The target was the ribonuclease VapC from Cytophagales, a member of a family known as the toxins of bacterial toxin–antitoxin systems.

The target sequence, possibly a single domain of the protein: MNQYLLDTNICIHYLKGDFDLKKKVRQIGRINCYISEITIAELLFGVENSAPARYQENLKRARKFELAFSAQTLPTVTGFSIYAREKARLRRLGRVIGEFDLLIGSTALRYGLTLVTRNTKDFENLAGIQLENWIDH

The starting binder, a nanobody of 117 residues: QVQLAESGGGLVQPGGSLRLSCSASGGFDSLAIIGWYRQAPGKQRELVASITRLPVEKTNYADSVKGRFTISRDNVEKRVYLEMNNLKPEDTAVYYCNARGNGDQYWGQGTQVTVSS

Here is the predicted structure of the unmutated complex.
């Protein structure tokens, strides 16, 4: 039985009801699906960046998601040692990874979780990362 | 190398209580999530309860055990406990300790819990 960290894009599609992700999460069990604090920050940014007419609806949806996943939301600070190690290593190799992606991937490594992402190539250079794509079979 | 060992299983009547213990040797401090799974005959292994390591301790429970089971950890003794109260026949299963951290996952050997009159 595996446990997962869902990246932000997966969470956005989940909220929209895309790609049968709600069925997938129900089959696996929400108790086995974690998210990063970074994902909450990114969802709230999306709310602030939305059209004024949709702001209150989007905020309500984001806050409902935050509450529903509160027990499954992991702090980023626990991944800082892995983040620092991987950032230095990848820099020496001339590899670039986004800062939020690196923090999310470092959290997955720290907690021994499989990272669920549509963009597995963005994460493949993290040493020891386990990846799944629940969208593009 | 982390090694997990469970104890505390046994036979108990409905309504009874048991306390399971999971000890970790060889790297307890590297573990980030520790939890209890169970597998009843003919069923898939399911997560029962989990607890995260500091700085923020978060507990999580399957709906079927919420309010009856309590997970806790003792960082000095390097143990995780599952207090099981008001046990029901459907709680009968092999209970497994599971731990995850730093890209690795570990399982204990399992302990049998039988709830029967």
């Amino acid at each position: 039985m595996n446990q997962y960290l869902l990246d932000t894009n997966i969470c956005i599609h989940y909220l929209k009801g895309d790609f049968d992700l709600k069925k997938k999460v129900r089959q696996i069990g929400r108790i086995n699906c974690y998210i990063s604090e970074i994902t909450i920050a990114e969802l709230l940014f999306g709310v602030e960046n939305s059209a004024p007419a949709r702001y209150q609806e989007n905020l309500k949806r984001a806050r409902k998601f935050e509450l529903a996943f509160s027990a499954q939301t992991l702090p980023t600070v626990t991944g800082f040692s892995i983040y620092a190690r991987e950032k230095a290593r990848l820099r020496r190799l001339g590899r670039v990874i986004g800062e939020f992606d690196l923090l999310i991937g470092s959290t997955a490594l720290r907690y021994g979780l499989t990272l669920v992402t549509r963009n597995t190539k963005d994460f493949e250079n993290l040493a020891g990362i386990q990846l799944e794509n629940w969208i593009d079979h | 190398q982390v090694q997990l060992a469970e104890s505390g299983g046994g036979l108990v009547q409905p309504g009874g209580s048991l306390r399971l213990s999971c000890s970790a040797s060889g790297g307890f401090d590297s573990l980030a999530i520790i939890g209890w799974y169970r597998q009843a005959p003919g069923k898939q292994r399911e997560l029962v309860a989990s607890i995260t390591r500091l700085p923020v301790e978060k507990t999580n429970y399957a709906d079927s055990v919420k309010g009856r089971f309590t997970i806790s950890r003792d960082n000095v003794e390097k143990r995780v406990y599952l207090e099981m109260n008001n046990l029901k026949p459907e709680d009968t299963a092999v209970y497994y300790c599971n731990a995850r951290g730093n890209g690795d996952q570990y399982w204990g050997q399992g302990t049998q819990v039988t709830v029967s009159s």

The site on the target brought together the N-terminal residues M1 to Q3, a patch formed by I31, N32 and Y34, the stretch from S70 to T78, and a helix end and loop running from L109 to L113. Numbering is sequential along each chain, not by an antibody scheme. Every structure and outcome described here reflects how a prediction model saw the interface, and none was measured in a laboratory.

The first mutant, S50→V in the binder's CDR2, ranked far better than the starting design. Serine had only grazed target Y34, whereas valine packed against target I31. Replacing a small hydroxyl side chain with a branched hydrocarbon probably suited this nonpolar spot. Nearby, binder L47 reached target N32, binder L54 settled on target P75, and binder R53 gained a backbone hydrogen bond to target Y111, although binder P55 left target T78 and binder R100 lost its hydrogen bond to target Q3. This mutant became the running best.

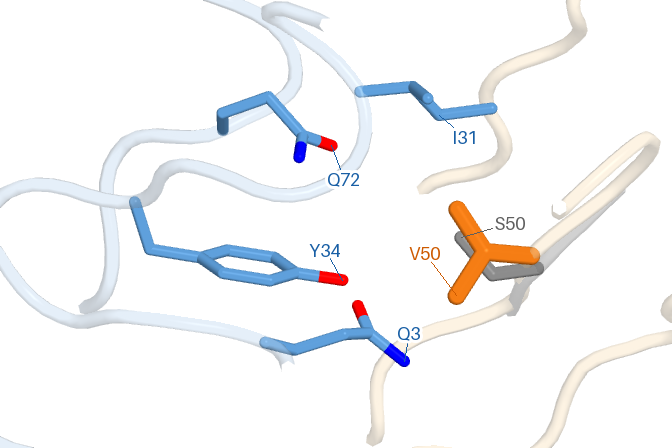
S50→V is shown with target Q3, I31, Y34 and Q72, with the old side chain in gray, the new one in orange and the target's residues in blue. These views use one predicted model apiece and draw its polar contacts as dashes; the text follows the consensus of the predictions, so the two can differ.

L54→P, also in CDR2, ranked worse than the running best. Leucine had rested on target P75, but proline only brushed target T78. Binder V56 took up the contact with P75, yet binder V50 came off target I31 and the backbone bond from binder R53 to target Y111 disappeared. Proline has a short reach and restricts the backbone, so it may have reshaped the loop at its neighbours' expense. Leucine stayed.

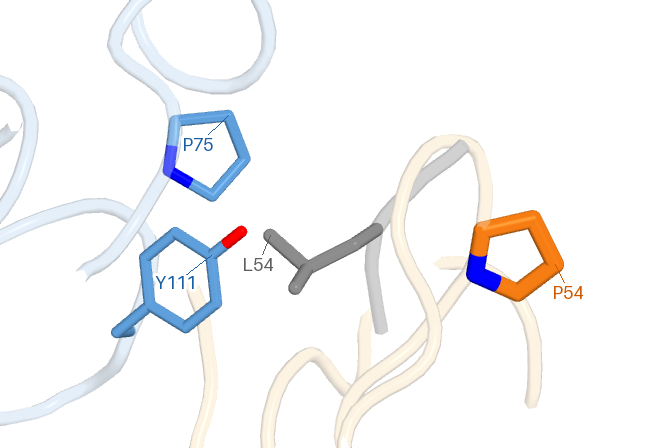
L54→P is shown with target P75 and Y111.

The next mutant combined A32→G in CDR1 with R100→G in CDR3 and was far inferior by the score. Binder A32 had lain against target R110 and Y111. Binder R100 had hydrogen-bonded to target N2 and to the backbone of target M1 and G112, while packing against Q3 and G112. The mutant could not be placed on the target with confidence, so its contacts could not be read. Glycine removes side chains and loosens loops, and either effect could have mattered. The pair was discarded, with the blame undivided.

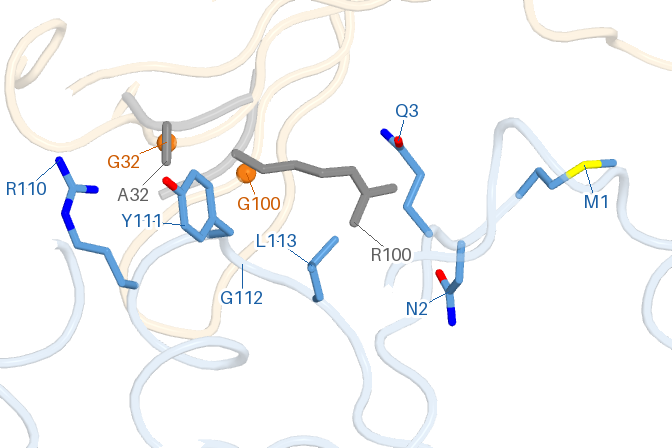
A32→G and R100→G are shown with target M1 to Q3 and R110 to L113.

G103→A in CDR3 was predicted to be neutral. Glycine had made a backbone-to-backbone hydrogen bond with target L109, and alanine made one with target R110 instead. Binder T52 gained a bond to the backbone of target A71, while CDR1 lost contacts with target R110 and L113. The added methyl group seemed to shift the interactions without improving them, and glycine was kept.

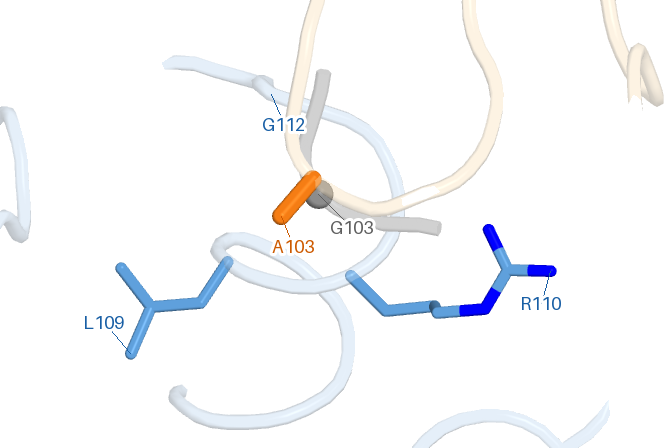
G103→A is shown with target L109, R110 and G112, with the old binder laid onto the new pose.

With D104→K in CDR3, the design ranked about the same. Both aspartate and lysine made only glancing contact with target G112. Since even a charge reversal made little difference, this side chain probably lay outside the working interface. The change was not carried forward.

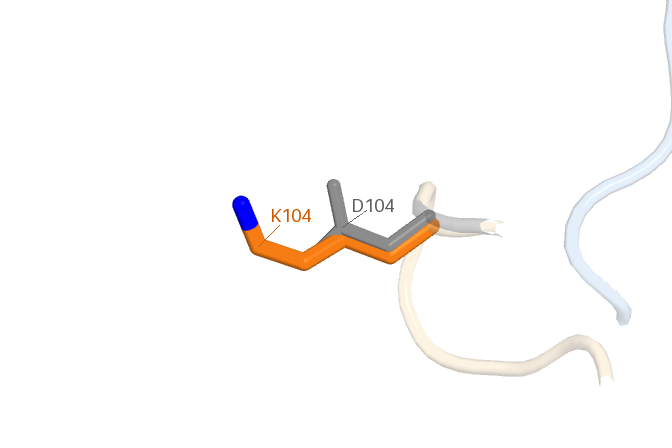
D104→K is shown, with no target residue close enough to be drawn.

Together, T52→N and L54→F in CDR2 were predicted to be deleterious. Threonine had packed against target Y111, whereas the more polar asparagine only skimmed target Y34, A71 and L74. Phenylalanine lay on target T78, in place of leucine's contact with P75, and made a backbone hydrogen bond to target Y111. Farther away, binder R100 lost its bond to target N2. Looser packing at 52 or the bulky ring at 54 could have been responsible, and neither change was kept.

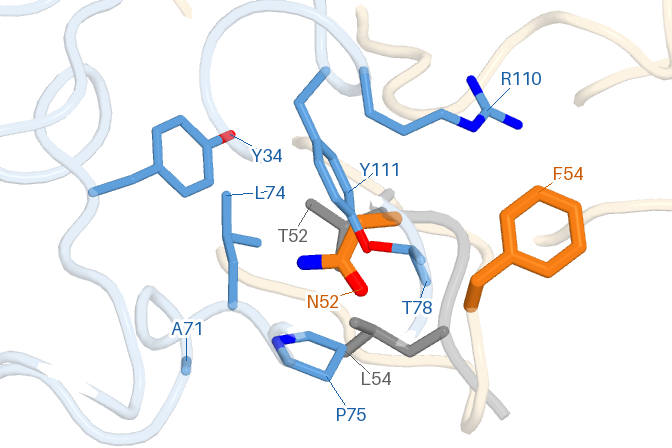
T52→N and L54→F are shown with target Y34, A71, L74, P75, T78, R110 and Y111.

Another CDR2 pair, V50→L and R53→Q, ranked far worse. Valine had packed against target I31, and arginine had made its backbone bond to target Y111 while lying near the similarly charged target R110. No reliable arrangement of the mutant complex emerged. Glutamine should have relieved any charge repulsion, but perhaps leucine was too large for the space beside I31, or arginine supported the loop in some other way. The two changes could not be separated, and the running best stood.

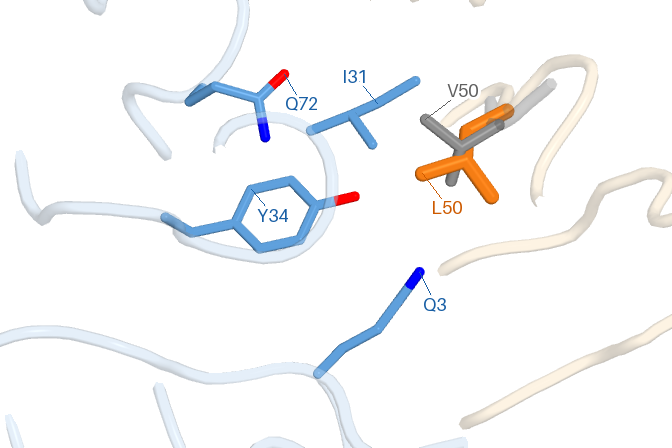
V50→L is shown with target Q3, I31, Y34 and Q72.

The mutant T59→K, in CDR2, was inferior by the score. Threonine had been in marginal contact with target A71, and lysine found no lasting partner. Binder L47 also lost its packing against target N32, but these small differences did not clearly explain the result. Threonine was retained.

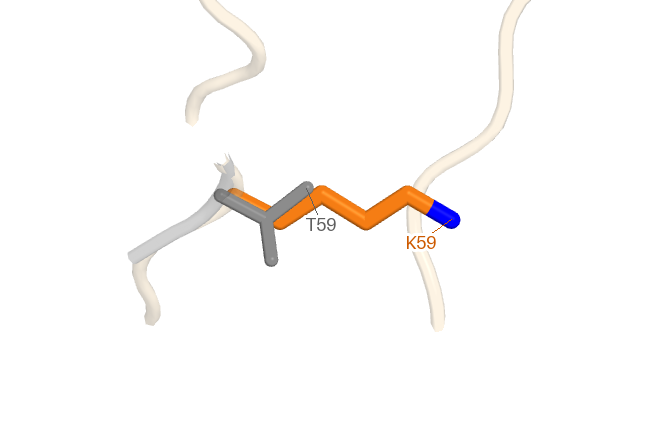
T59→K is shown, with no target residue near enough to be drawn.

N98→S, at the base of CDR3, ranked worse. Asparagine had only just reached target Q3, and the shorter serine had no consistent contact. Binder R100 regained a hydrogen bond to Q3, but binder Y37 lost its own, and binder R53 and L54 lost their hold on target Y111 and P75, respectively. Asparagine may therefore have helped to position other binder residues, and it remained in the running best.

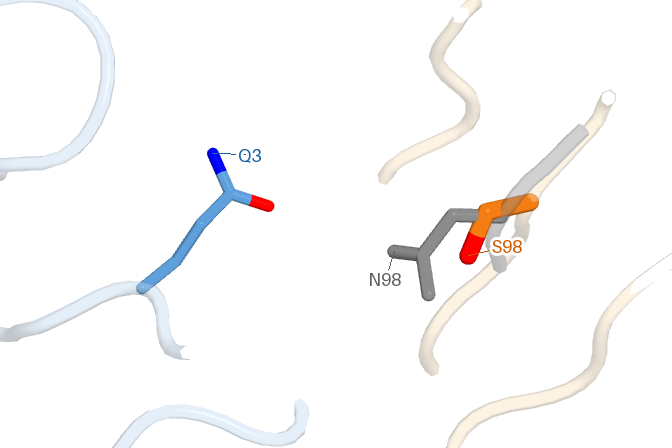
N98→S is shown with target Q3.

In CDR1, S30→Q and A32→L were made together and were predicted to be beneficial. Glutamine gave up serine's backbone hydrogen bond to target R110 and only grazed that residue. Leucine packed against target R110 and Y111 as alanine had, but its larger side chain could plausibly cover more of the arginine's hydrocarbon stem and the tyrosine's ring. Binder T52 gained a hydrogen bond to target Y34, and binder N102 packed against R110. Losses included the bonds from binder Y37 to target Q3 and from binder K58 to the backbone of target S70. Both changes entered the running best, though this comparison could not apportion the credit.

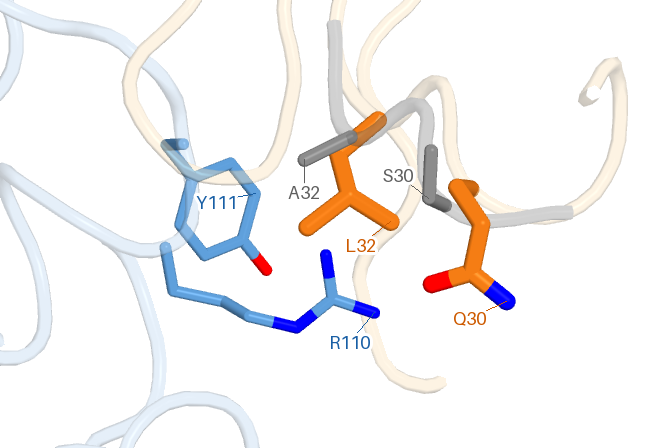
S30→Q and A32→L are shown with target R110 and Y111.

The reversion L32→A, with binder Q30 left in place, ranked worse than the new running best. Alanine still touched target R110 and Y111, and hydrogen bonds returned from binder Q30, Y37 and K58 to target R110, Q3 and S70, respectively, while that from binder T52 to target Y34 was lost. This mutant isolated position 32, and it suggested that leucine's nonpolar bulk was worth more than the recovered bonds. Leucine was kept.

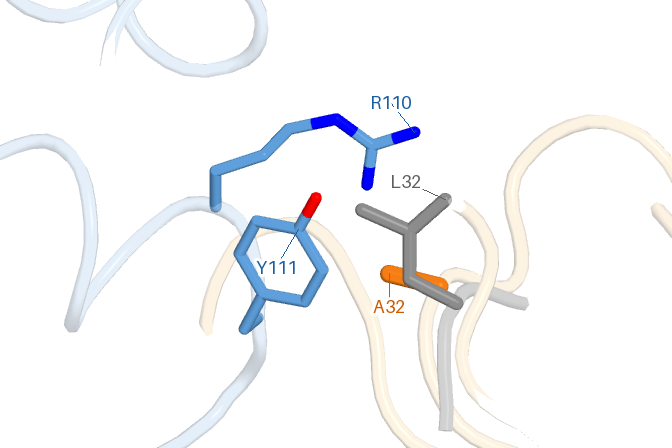
L32→A is shown with target R110 and Y111.

On its own, R100→G in CDR3 was predicted to be strongly deleterious. Arginine had hydrogen-bonded to the backbone of target M1 and G112, and had both bonded to and packed against target Q3. Glycine merely brushed target Y111, and a new bond from binder Q105 to the backbone of G112 evidently did not compensate. With its length and multiple hydrogen-bond donors, arginine appeared well suited to bridging the target's N terminus and its G112 loop, so its loss was the likely cause. The change was rejected.

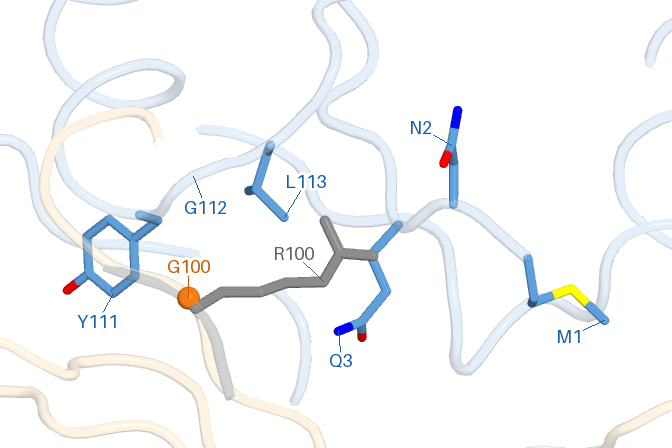
R100→G is shown with target M1, N2, Q3, Y111, G112 and L113.

Combining V50→S with L54→I in CDR2 gave a mutant that was far inferior by the score. Valine had covered target I31, and leucine had by now lain against both target L74 and P75. The mutant's placement was too uncertain for new contacts to be assigned. Losing valine was a likely cause, given the earlier effect of introducing it, but isoleucine branches closer to the backbone than leucine and may also have fitted poorly. Neither change was adopted.

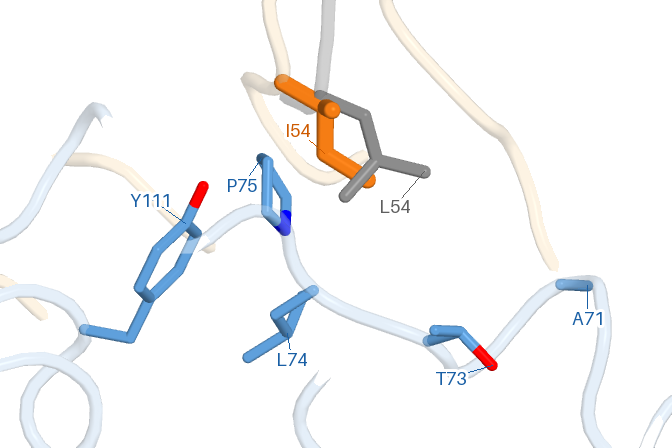
L54→I is shown with target A71, T73, L74, P75 and Y111.

P55→S in CDR2 was superior by the score. Proline had packed against target P75, whereas serine made no persistent contact with the target, and the hydrogen bond from binder Y37 to target Q3 returned. The local contacts did not explain the gain. Possibly the loop sat more comfortably once freed from proline's backbone constraint. Serine was carried into the running best.

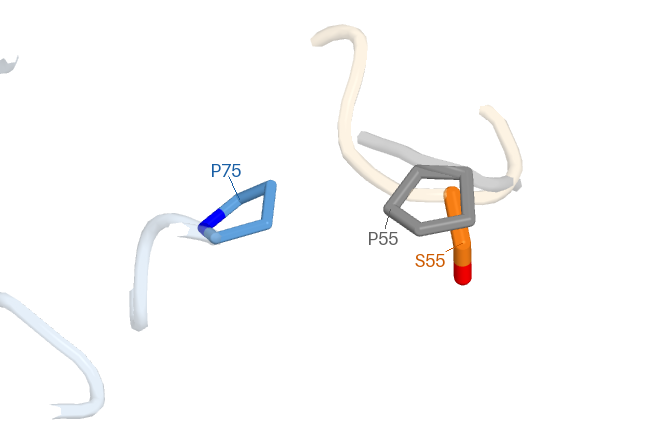
P55→S is shown with target P75.

L32→A was then tried in the presence of binder S55, and it ranked far worse. Leucine had spanned target R110 and Y111, but alanine reached only Y111. Binder R53 also came close to the positive charge of R110, while binder R100 regained a bond to target Q3. Reduced packing and charge repulsion may together have made the reversion costlier than before. Leucine again stayed.

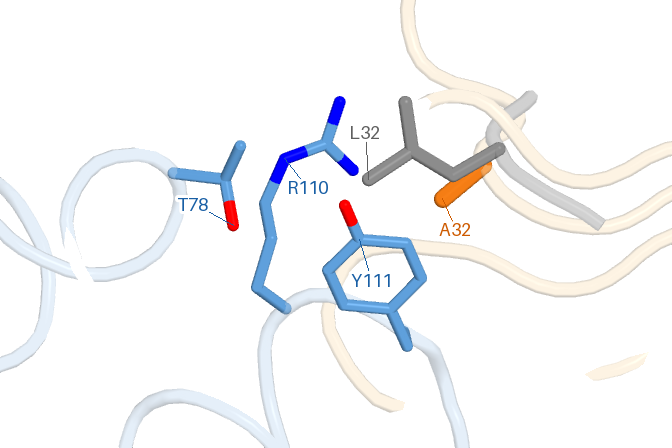
L32→A is shown with target T78, R110 and Y111.

D104→E in CDR3 left the ranking essentially unchanged. Glutamate, like aspartate, scarcely reached target G112. Lengthening the acidic side chain mattered as little as reversing its charge had, as would be expected at the rim of an interface. Aspartate was retained.

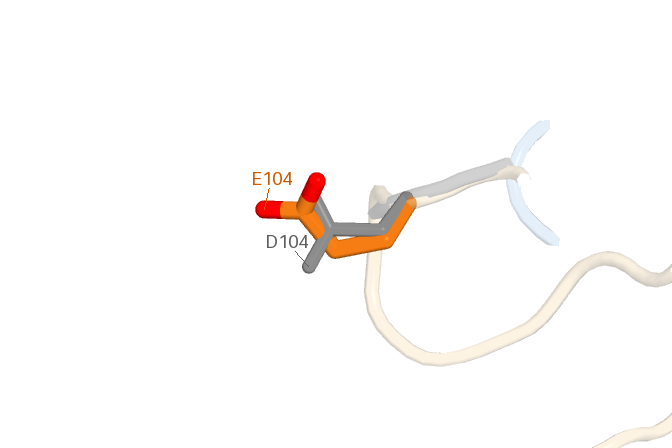
D104→E is shown, with no target residue close enough to appear.

The best design overall carried S30→Q, A32→L, S50→V and P55→S. It ranked far better than the starting design, and its interface was predicted with confidence.

The final sequence: QVQLAESGGGLVQPGGSLRLSCSASGGFDQLLIIGWYRQAPGKQRELVAVITRLSVEKTNYADSVKGRFTISRDNVEKRVYLEMNNLKPEDTAVYYCNARGNGDQYWGQGTQVTVSS

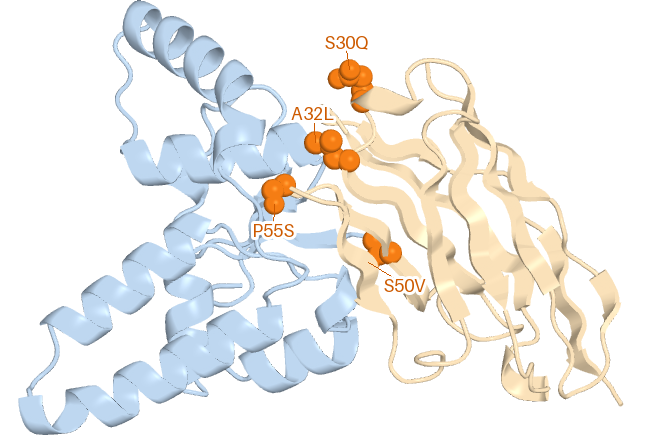
The whole final complex is shown with the target in pale blue, the binder in pale orange and the side chains that differ from the start as orange spheres.

Against this target, the predictions favored well-sized aliphatic side chains on the nonpolar surfaces: binder V50 on target I31, binder L32 across target R110 and Y111, and binder L54 on target L74 and P75. They also favored a long hydrogen-bond donor, binder R100, reaching the backbone of target M1 and G112. In support, binder I33 and T52 met target Y34, and binder N102 and G103 paired with the backbone of target R110 and L109. The binder's framework contributed Y37 at target M1 and Q3, and L47 and N60 around target I31, though these positions were never varied.

Away from close contact, the predictions preferred serine to proline at binder position 55, favored keeping binder T59 and N98, and were indifferent among the charged residues tried at binder position 104. The value of binder Q30 alone remained unresolved. The binder changes they disfavored were shrinking 32 or 100, leaving serine at 50 and putting proline at 54. Leucine at 50, asparagine at 52, glutamine at 53, and phenylalanine or isoleucine at 54 appeared only in paired changes that ranked lower, so the case against each was less certain.